A binder for this site on the alpha-D-phosphohexomutase C-terminal domain-containing protein faced a mixed chemical problem. The target's helices presented nonpolar side chains, which favor burial, close to lysine, glutamate and arginine, whose charges are costly to remove from water without a partner.

Target sequence: MSLRTSAPQVKTTSGEINRTVNDPAAVLKSITAHYQPQTPRYDDCDGVSLEFANWRFNLRTSNTEPLLRLNVETRGDAKLLATKTDELLALIAARRAM

The starting design, an 82-residue minibinder: SLLAFLDRLEGESDATITKGLAAADRELASLEGEAGERIKSAFTVFHFNYFVAVGEGGLSKKERRVLFRDFKREYRKIRAAQ

Co-folded model of the target and the binder:
Amino acid sequence: MSLRTSAPQVKTTSGEINRTVNDPAAVLKSITAHYQPQTPRYDDCDGVSLEFANWRFNLRTSNTEPLLRLNVETRGDAKLLATKTDELLALIAARRAM
Amino acid sequence: SLLAFLDRLEGESDATITKGLAAADRELASLEGEAGERIKSAFTVFHFNYFVAVGEGGLSKKERRVLFRDFKREYRKIRAAQ
């Protein structure tokens, strides 16, 4: 009975987070490359989306402002969401100086 | 252990450290659970900060020590909470 019941997982999201960077395209490329050894699923239909087993993020540039826009999502895991959101923000901050 | 590996790695050239951190990153990818995710996250940030610093002309001895120390402290904190 429980094996036949599958409720959609509640998604927990960071919402959209914006950060000013000097070279958004370079920062996006650098961060994306850094995650490739973790073998995520890659999608570039709207910026770059990387999907891992239990979380995903989307990172986009702005056509009009020197911004990166970040969205992080987990399957109902608020602690993981906080951990991964802080992680991505730290990477963006590390690259912002160049 | 990871801490022992990092202690040995800290004294190597930037080229050797770069290779060692990449290898450790791959080994850590298999960690599971909340503590595993926190360890992977802390290591990913540490590794990326090192990568950026090397790209900006390298790290002083003090800068390298601080970067390795901060990760080791976080790692111990996560492990102690298990």

The binder met the target mainly through its third helix. Each design below was made from the best one so far, called the parent, and compared with it. All structures and outcomes were computational predictions, with none measured in an experiment.

## Design 1: V45L

V45L lengthened the binder's Val45, which rested against target Glu87 and Ala90 from helix 3. The modelled interface deteriorated sharply, and no reliable bound arrangement emerged. Leucine kept the nonpolar character, so the likely problem was a side chain too long for the space.

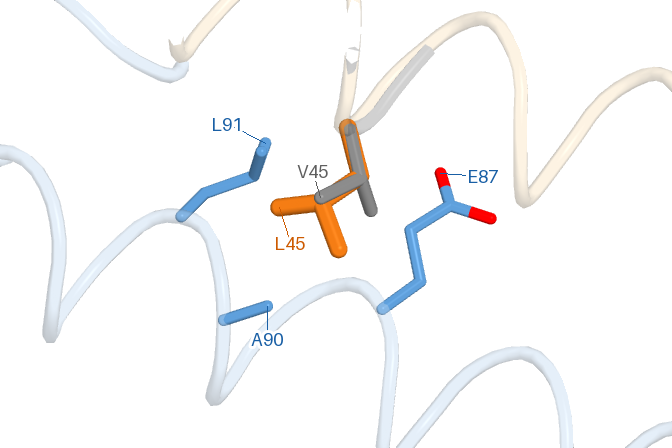
V45L overlaid on the parent's pose, with the old side chain gray, the new one orange, and target Glu87, Ala90 and Leu91 blue. Throughout, dashed lines are the polar contacts of just the one model drawn; the discussion ignores those that don't recur across predictions.

## Design 2: T44N and F48L

T44N replaced a helix 3 threonine touching target Tyr35 and Glu87, while F48L removed a ring nestled among target Ile31, His34, Leu91, Ala94 and Arg95. Together they caused a large deterioration, leaving the binder's placement uncertain. Leucine may have underfilled the ring's site, though the two effects could not be separated.

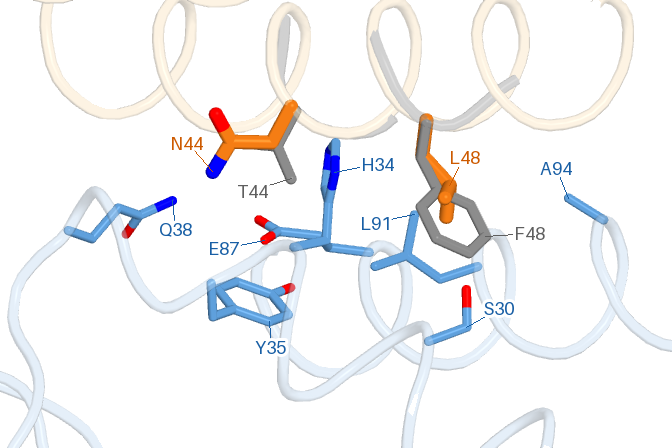
T44N and F48L on the parent's pose, with target residues including His34, Tyr35, Glu87 and Leu91.

## Design 3: T44S and V45I

T44S took a methyl group from the binder near target Tyr35 and Glu87, and V45I added one near Glu87 and Ala90. The modelled interface deteriorated greatly, with no trustworthy contacts to inspect. Lost packing at position 44, crowding at 45, or both could have been responsible.

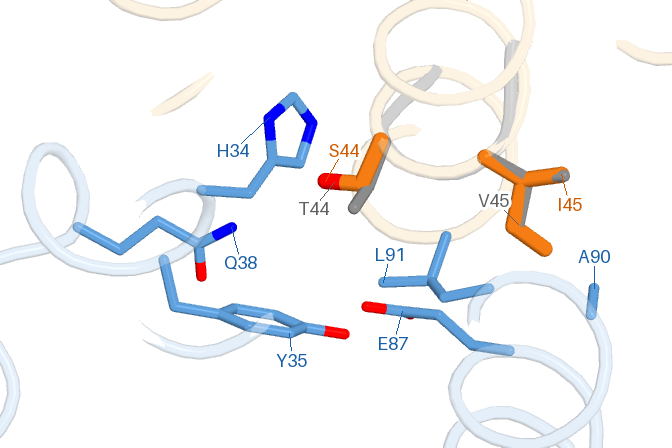
T44S and V45I on the parent's pose, near target Tyr35, Glu87 and Ala90.

## Design 4: S41H

The binder's Ser41, on helix 3, formed a hydrogen bond with target Glu87, and S41H exchanged its hydroxyl for an imidazole ring. A steep deterioration followed, and the binder could not be placed with confidence. Histidine can also form hydrogen bonds, but it probably needed more room than this position offered.

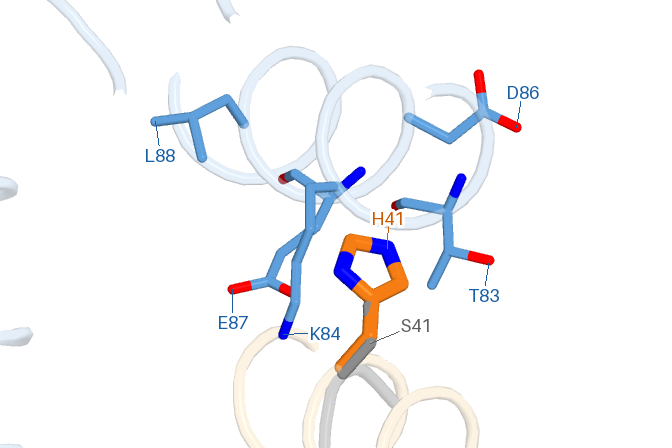
S41H on the parent's pose, beside target Thr83, Lys84 and Glu87.

## Design 5: F51T

F51T put a small polar residue in place of the binder's Phe51, a helix 3 ring that only grazed target Ser30. The modelled interface deteriorated. Thr51 made no lasting contact, and binder Thr44 lost its packing against target Tyr35, although binder Glu34 gained packing against Lys79. The ring may have helped indirectly to seat the helix.

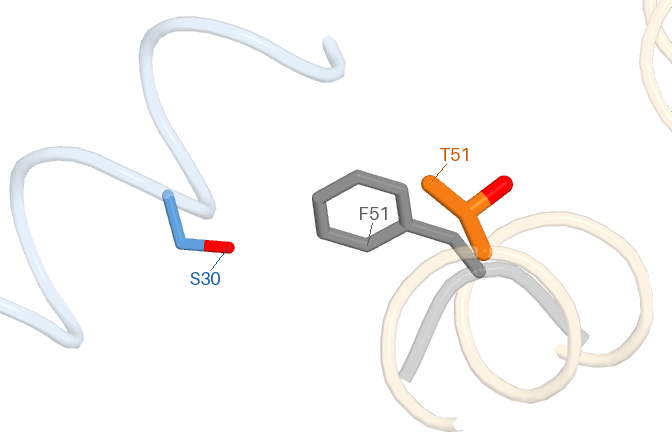
F51T, shown with target Ser30.

## Design 6: V45N and F51Q

Two nonpolar binder residues became amides: V45N opposite target Glu87 and Ala90, and F51Q at the faint contact with Ser30. This design fell far below the parent and yielded no dependable complex. Burying an unpartnered amide at position 45 was one plausible cost, but losing Phe51 could also have contributed.

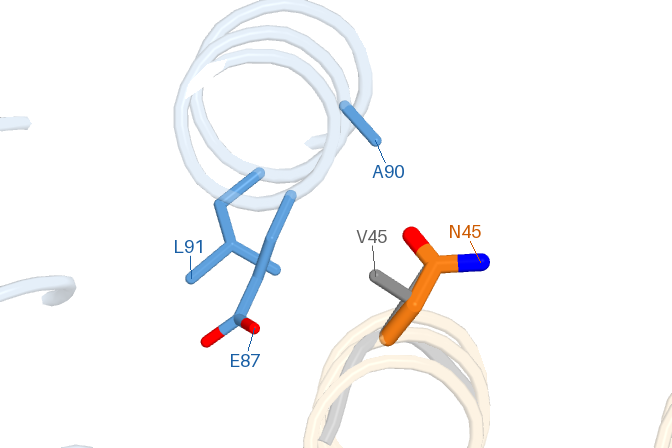
V45N on the parent's pose, facing target Glu87, Ala90 and Leu91.

## Design 7: D25S

On the binder's helix 2, D25S removed the negative charge of an aspartate that lightly brushed target His34 and Gln38. The modelled interface improved greatly, and this design became the parent. Ser25 just reached target Pro37, while binder Ala29 now settled against Gln38. A small neutral residue probably let helix 2 approach without the cost of stripping water from a carboxylate.

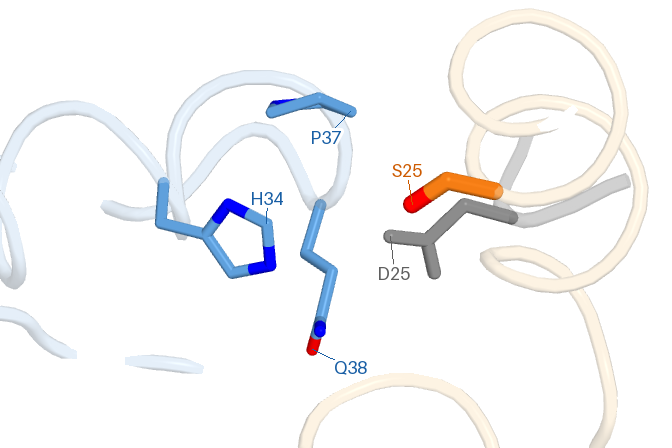
D25S, shown with target His34, Pro37 and Gln38.

## Design 8: A22V and G55E

A22V enlarged an alanine on helix 2, and G55E gave helix 3 an acidic side chain. Neither original residue had touched the target consistently. The pair improved the modelled interface and was carried forward with D25S.

Val22 made glancing contact with target Pro37, as did Glu55 with Arg95 and Met98. Elsewhere, binder Ser41 gained a hydrogen bond to target Lys84 and packing against Glu87. Replacing glycine may have steadied the helix, and glutamate may have complemented Arg95, but neither change was tested alone.

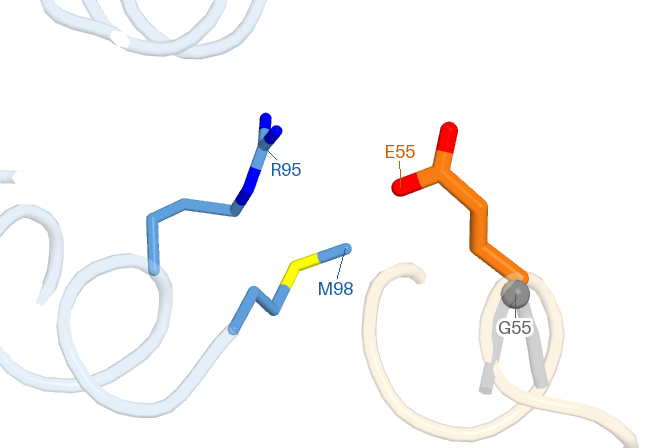
G55E, shown with target Arg95 and Met98.

## Design 9: R38N and V52E

R38N shortened a helix 3 arginine that skimmed target Thr83, and V52E placed a charge where valine lay against Arg95 and Met98. Relative to the new parent, the modelled interface deteriorated severely, and its geometry became uncertain. Despite the nearby target arginine, position 52 may have needed a nonpolar surface, though R38N could have shared the blame.

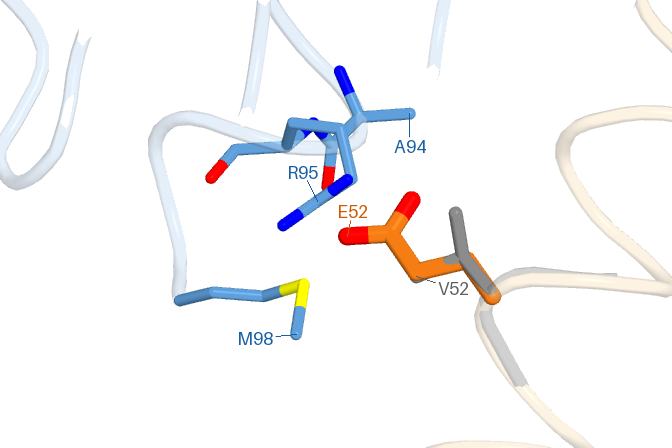
V52E on the parent's pose, near target Ala94, Arg95 and Met98.

## Design 10: R26K and E37L

R26K altered a helix 2 residue resting on target Pro37. E37L replaced a helix 3 glutamate that lay against target Leu80 and Lys84, holding the latter through a salt bridge and a backbone hydrogen bond. The result was a large deterioration.

Lys26 had no stable contact, and Leu37 touched target Leu80 and Thr83 but no longer Lys84. Binder Ser41 lost its bond to Lys84 and its packing against Glu87, and Thr44 parted from target Tyr35. New packing of binder Glu34 with Lys79 and Phe48 with target Ser30 did not compensate. The lost charge pair was a likely cause, although its effect was not isolated.

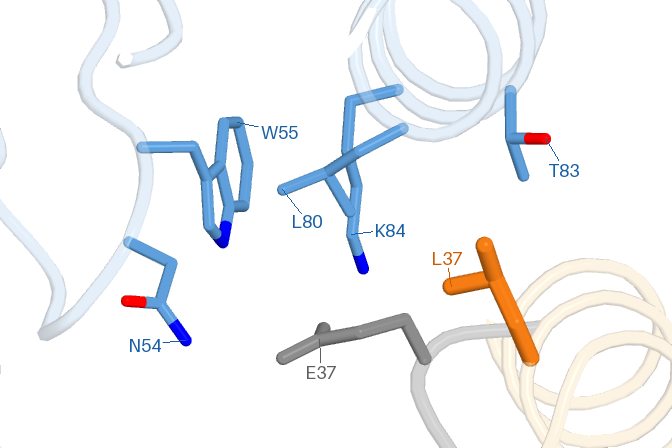
E37L, shown with target residues including Leu80, Thr83 and Lys84.

## Design 11: F48Q

F48Q substituted an amide for the binder's Phe48, which contacted target Ile31, His34, Leu91, Ala94 and Arg95 and shared a backbone hydrogen bond with His34. The modelled interface deteriorated drastically, leaving no credible docking position. Flexible, polar glutamine was presumably a poor match for this largely nonpolar patch.

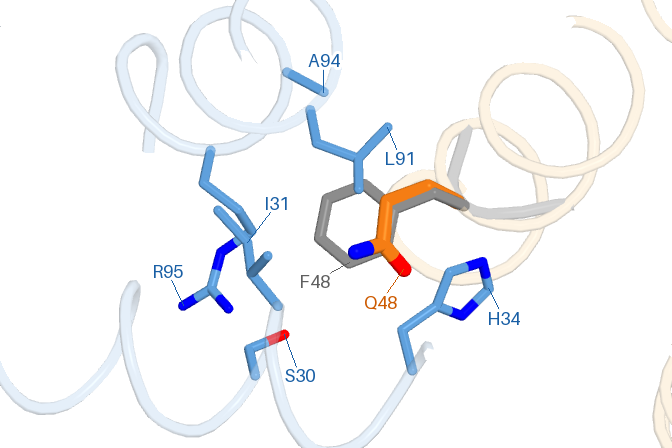
F48Q on the parent's pose, among target Ile31, His34, Leu91, Ala94 and Arg95.

## Design 12: V45A and E56Y

V45A trimmed the binder side chain facing target Glu87 and Ala90, while E56Y put a ring where a helix 3 glutamate met target Met98. The design fared far worse than its parent, and its contacts could not be assigned reliably. Alanine may have left a gap, but the tyrosine's contribution remained unknown.

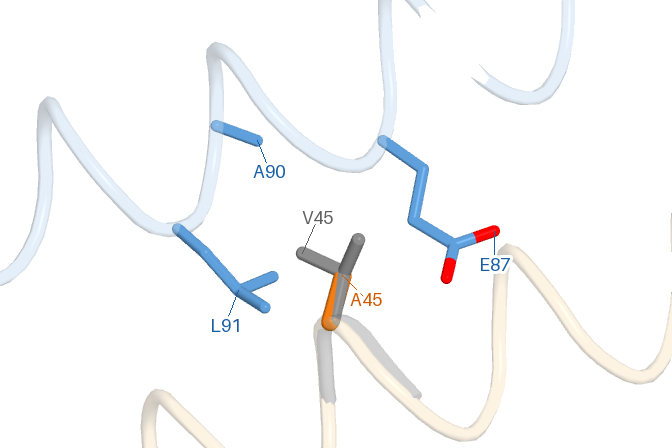
V45A on the parent's pose, opposite target Glu87, Ala90 and Leu91.

## Design 13: F48Y

F48Y added a hydroxyl to the binder ring lying among target Ile31, His34, Leu91, Ala94 and Arg95. With that addition, the modelled interface deteriorated steeply and no convincing fit was found. The hydroxyl probably lacked either space or a hydrogen-bond partner, suggesting that aromatic character alone was insufficient.

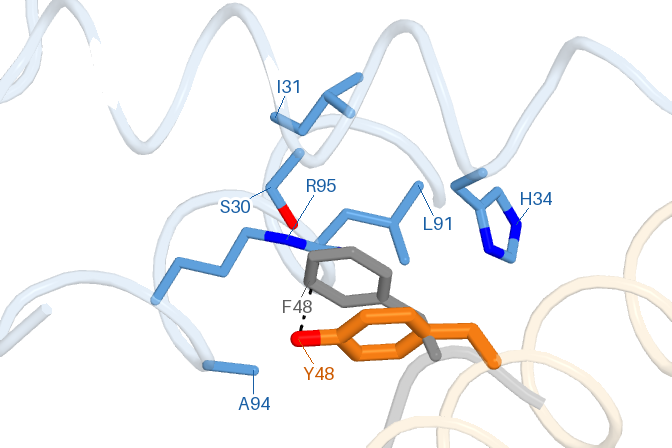
F48Y, shown with target Ile31, His34, Leu91, Ala94 and Arg95.

## Design 14: E55R

E55R reversed the charge of the binder's Glu55, which only brushed target Arg95 and Met98. The deterioration was large, and the bound arrangement was unresolved. Such light contacts hardly explained the size of the loss, but repulsion from Arg95 was plausible because charges interact without touching.

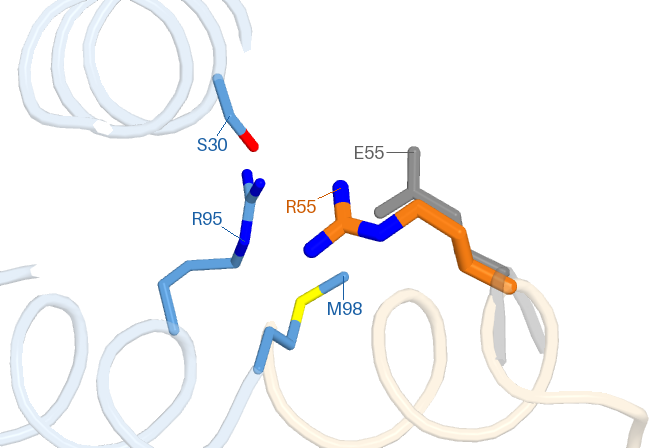
E55R on the parent's pose, with target Ser30, Arg95 and Met98.

## Design 15: S41V

In the parent, binder Ser41 formed hydrogen bonds with target Lys84 and Glu87 and sat against the latter; S41V made it branched and nonpolar. The modelled interface deteriorated heavily, with no secure placement. Valine's side chain could not supply hydrogen bonds and probably crowded the site too.

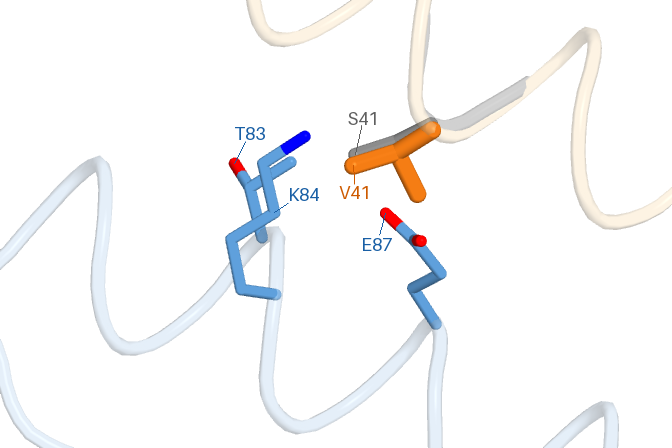
S41V on the parent's pose, near target Thr83, Lys84 and Glu87.

## Design 16: S41T

S41T kept the hydroxyl of the binder serine bonded to target Lys84 and Glu87, while adding a methyl group. Here too the modelled interface deteriorated greatly, and the predicted complex was unreliable. Histidine, valine and threonine are all larger than serine, so limited space was the simplest shared explanation.

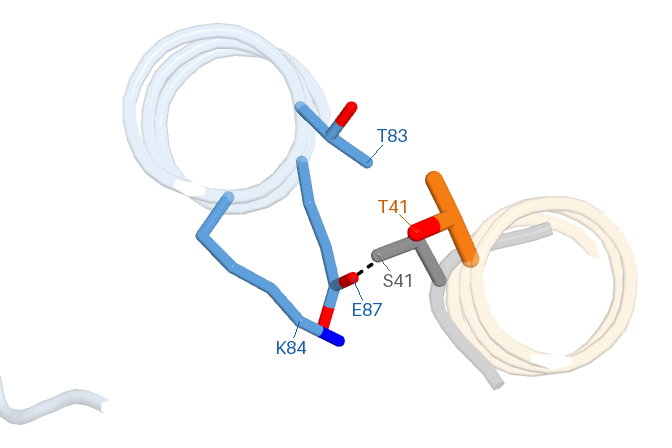
S41T, shown with target Thr83, Lys84 and Glu87.

## What the predictions favored

Design 8 was the best overall. Carrying A22V, D25S and G55E, it had a confidently modelled interface that was far better than the starting one.

Its sequence: SLLAFLDRLEGESDATITKGLVAASRELASLEGEAGERIKSAFTVFHFNYFVAVEEGGLSKKERRVLFRDFKREYRKIRAAQ

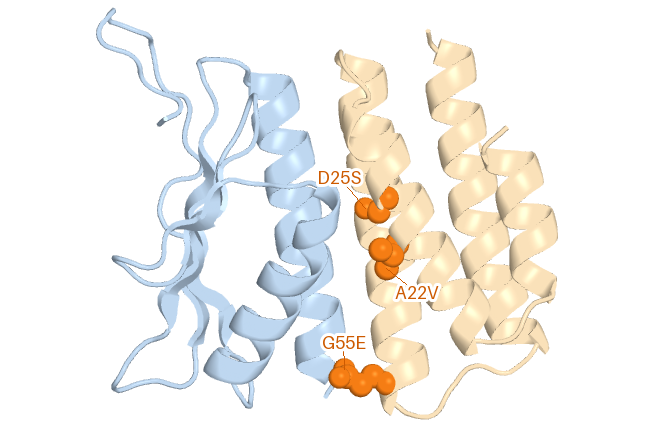
The final complex, with the target pale blue, the binder pale orange, and the side chains from A22V, D25S and G55E as orange spheres.

The predictions favored a closely fitted binder helix 3. At its center were phenylalanine at 48 for the patch around target Ile31 and Leu91, compact valine at 45, and small, hydrogen-bonding serine at 41. Binder Thr44, nonpolar Val52 and acidic Glu37 also carried contacts, although they were changed only alongside other residues. At the edges, the favored binder had a small neutral residue at 25, kept Phe51, and combined Val22 with an acidic Glu55.

The changes to avoid were extra bulk at binder positions 41 and 45, polar groups at 48, aspartate at 25, and a positive residue at 55 beside the target's Arg95.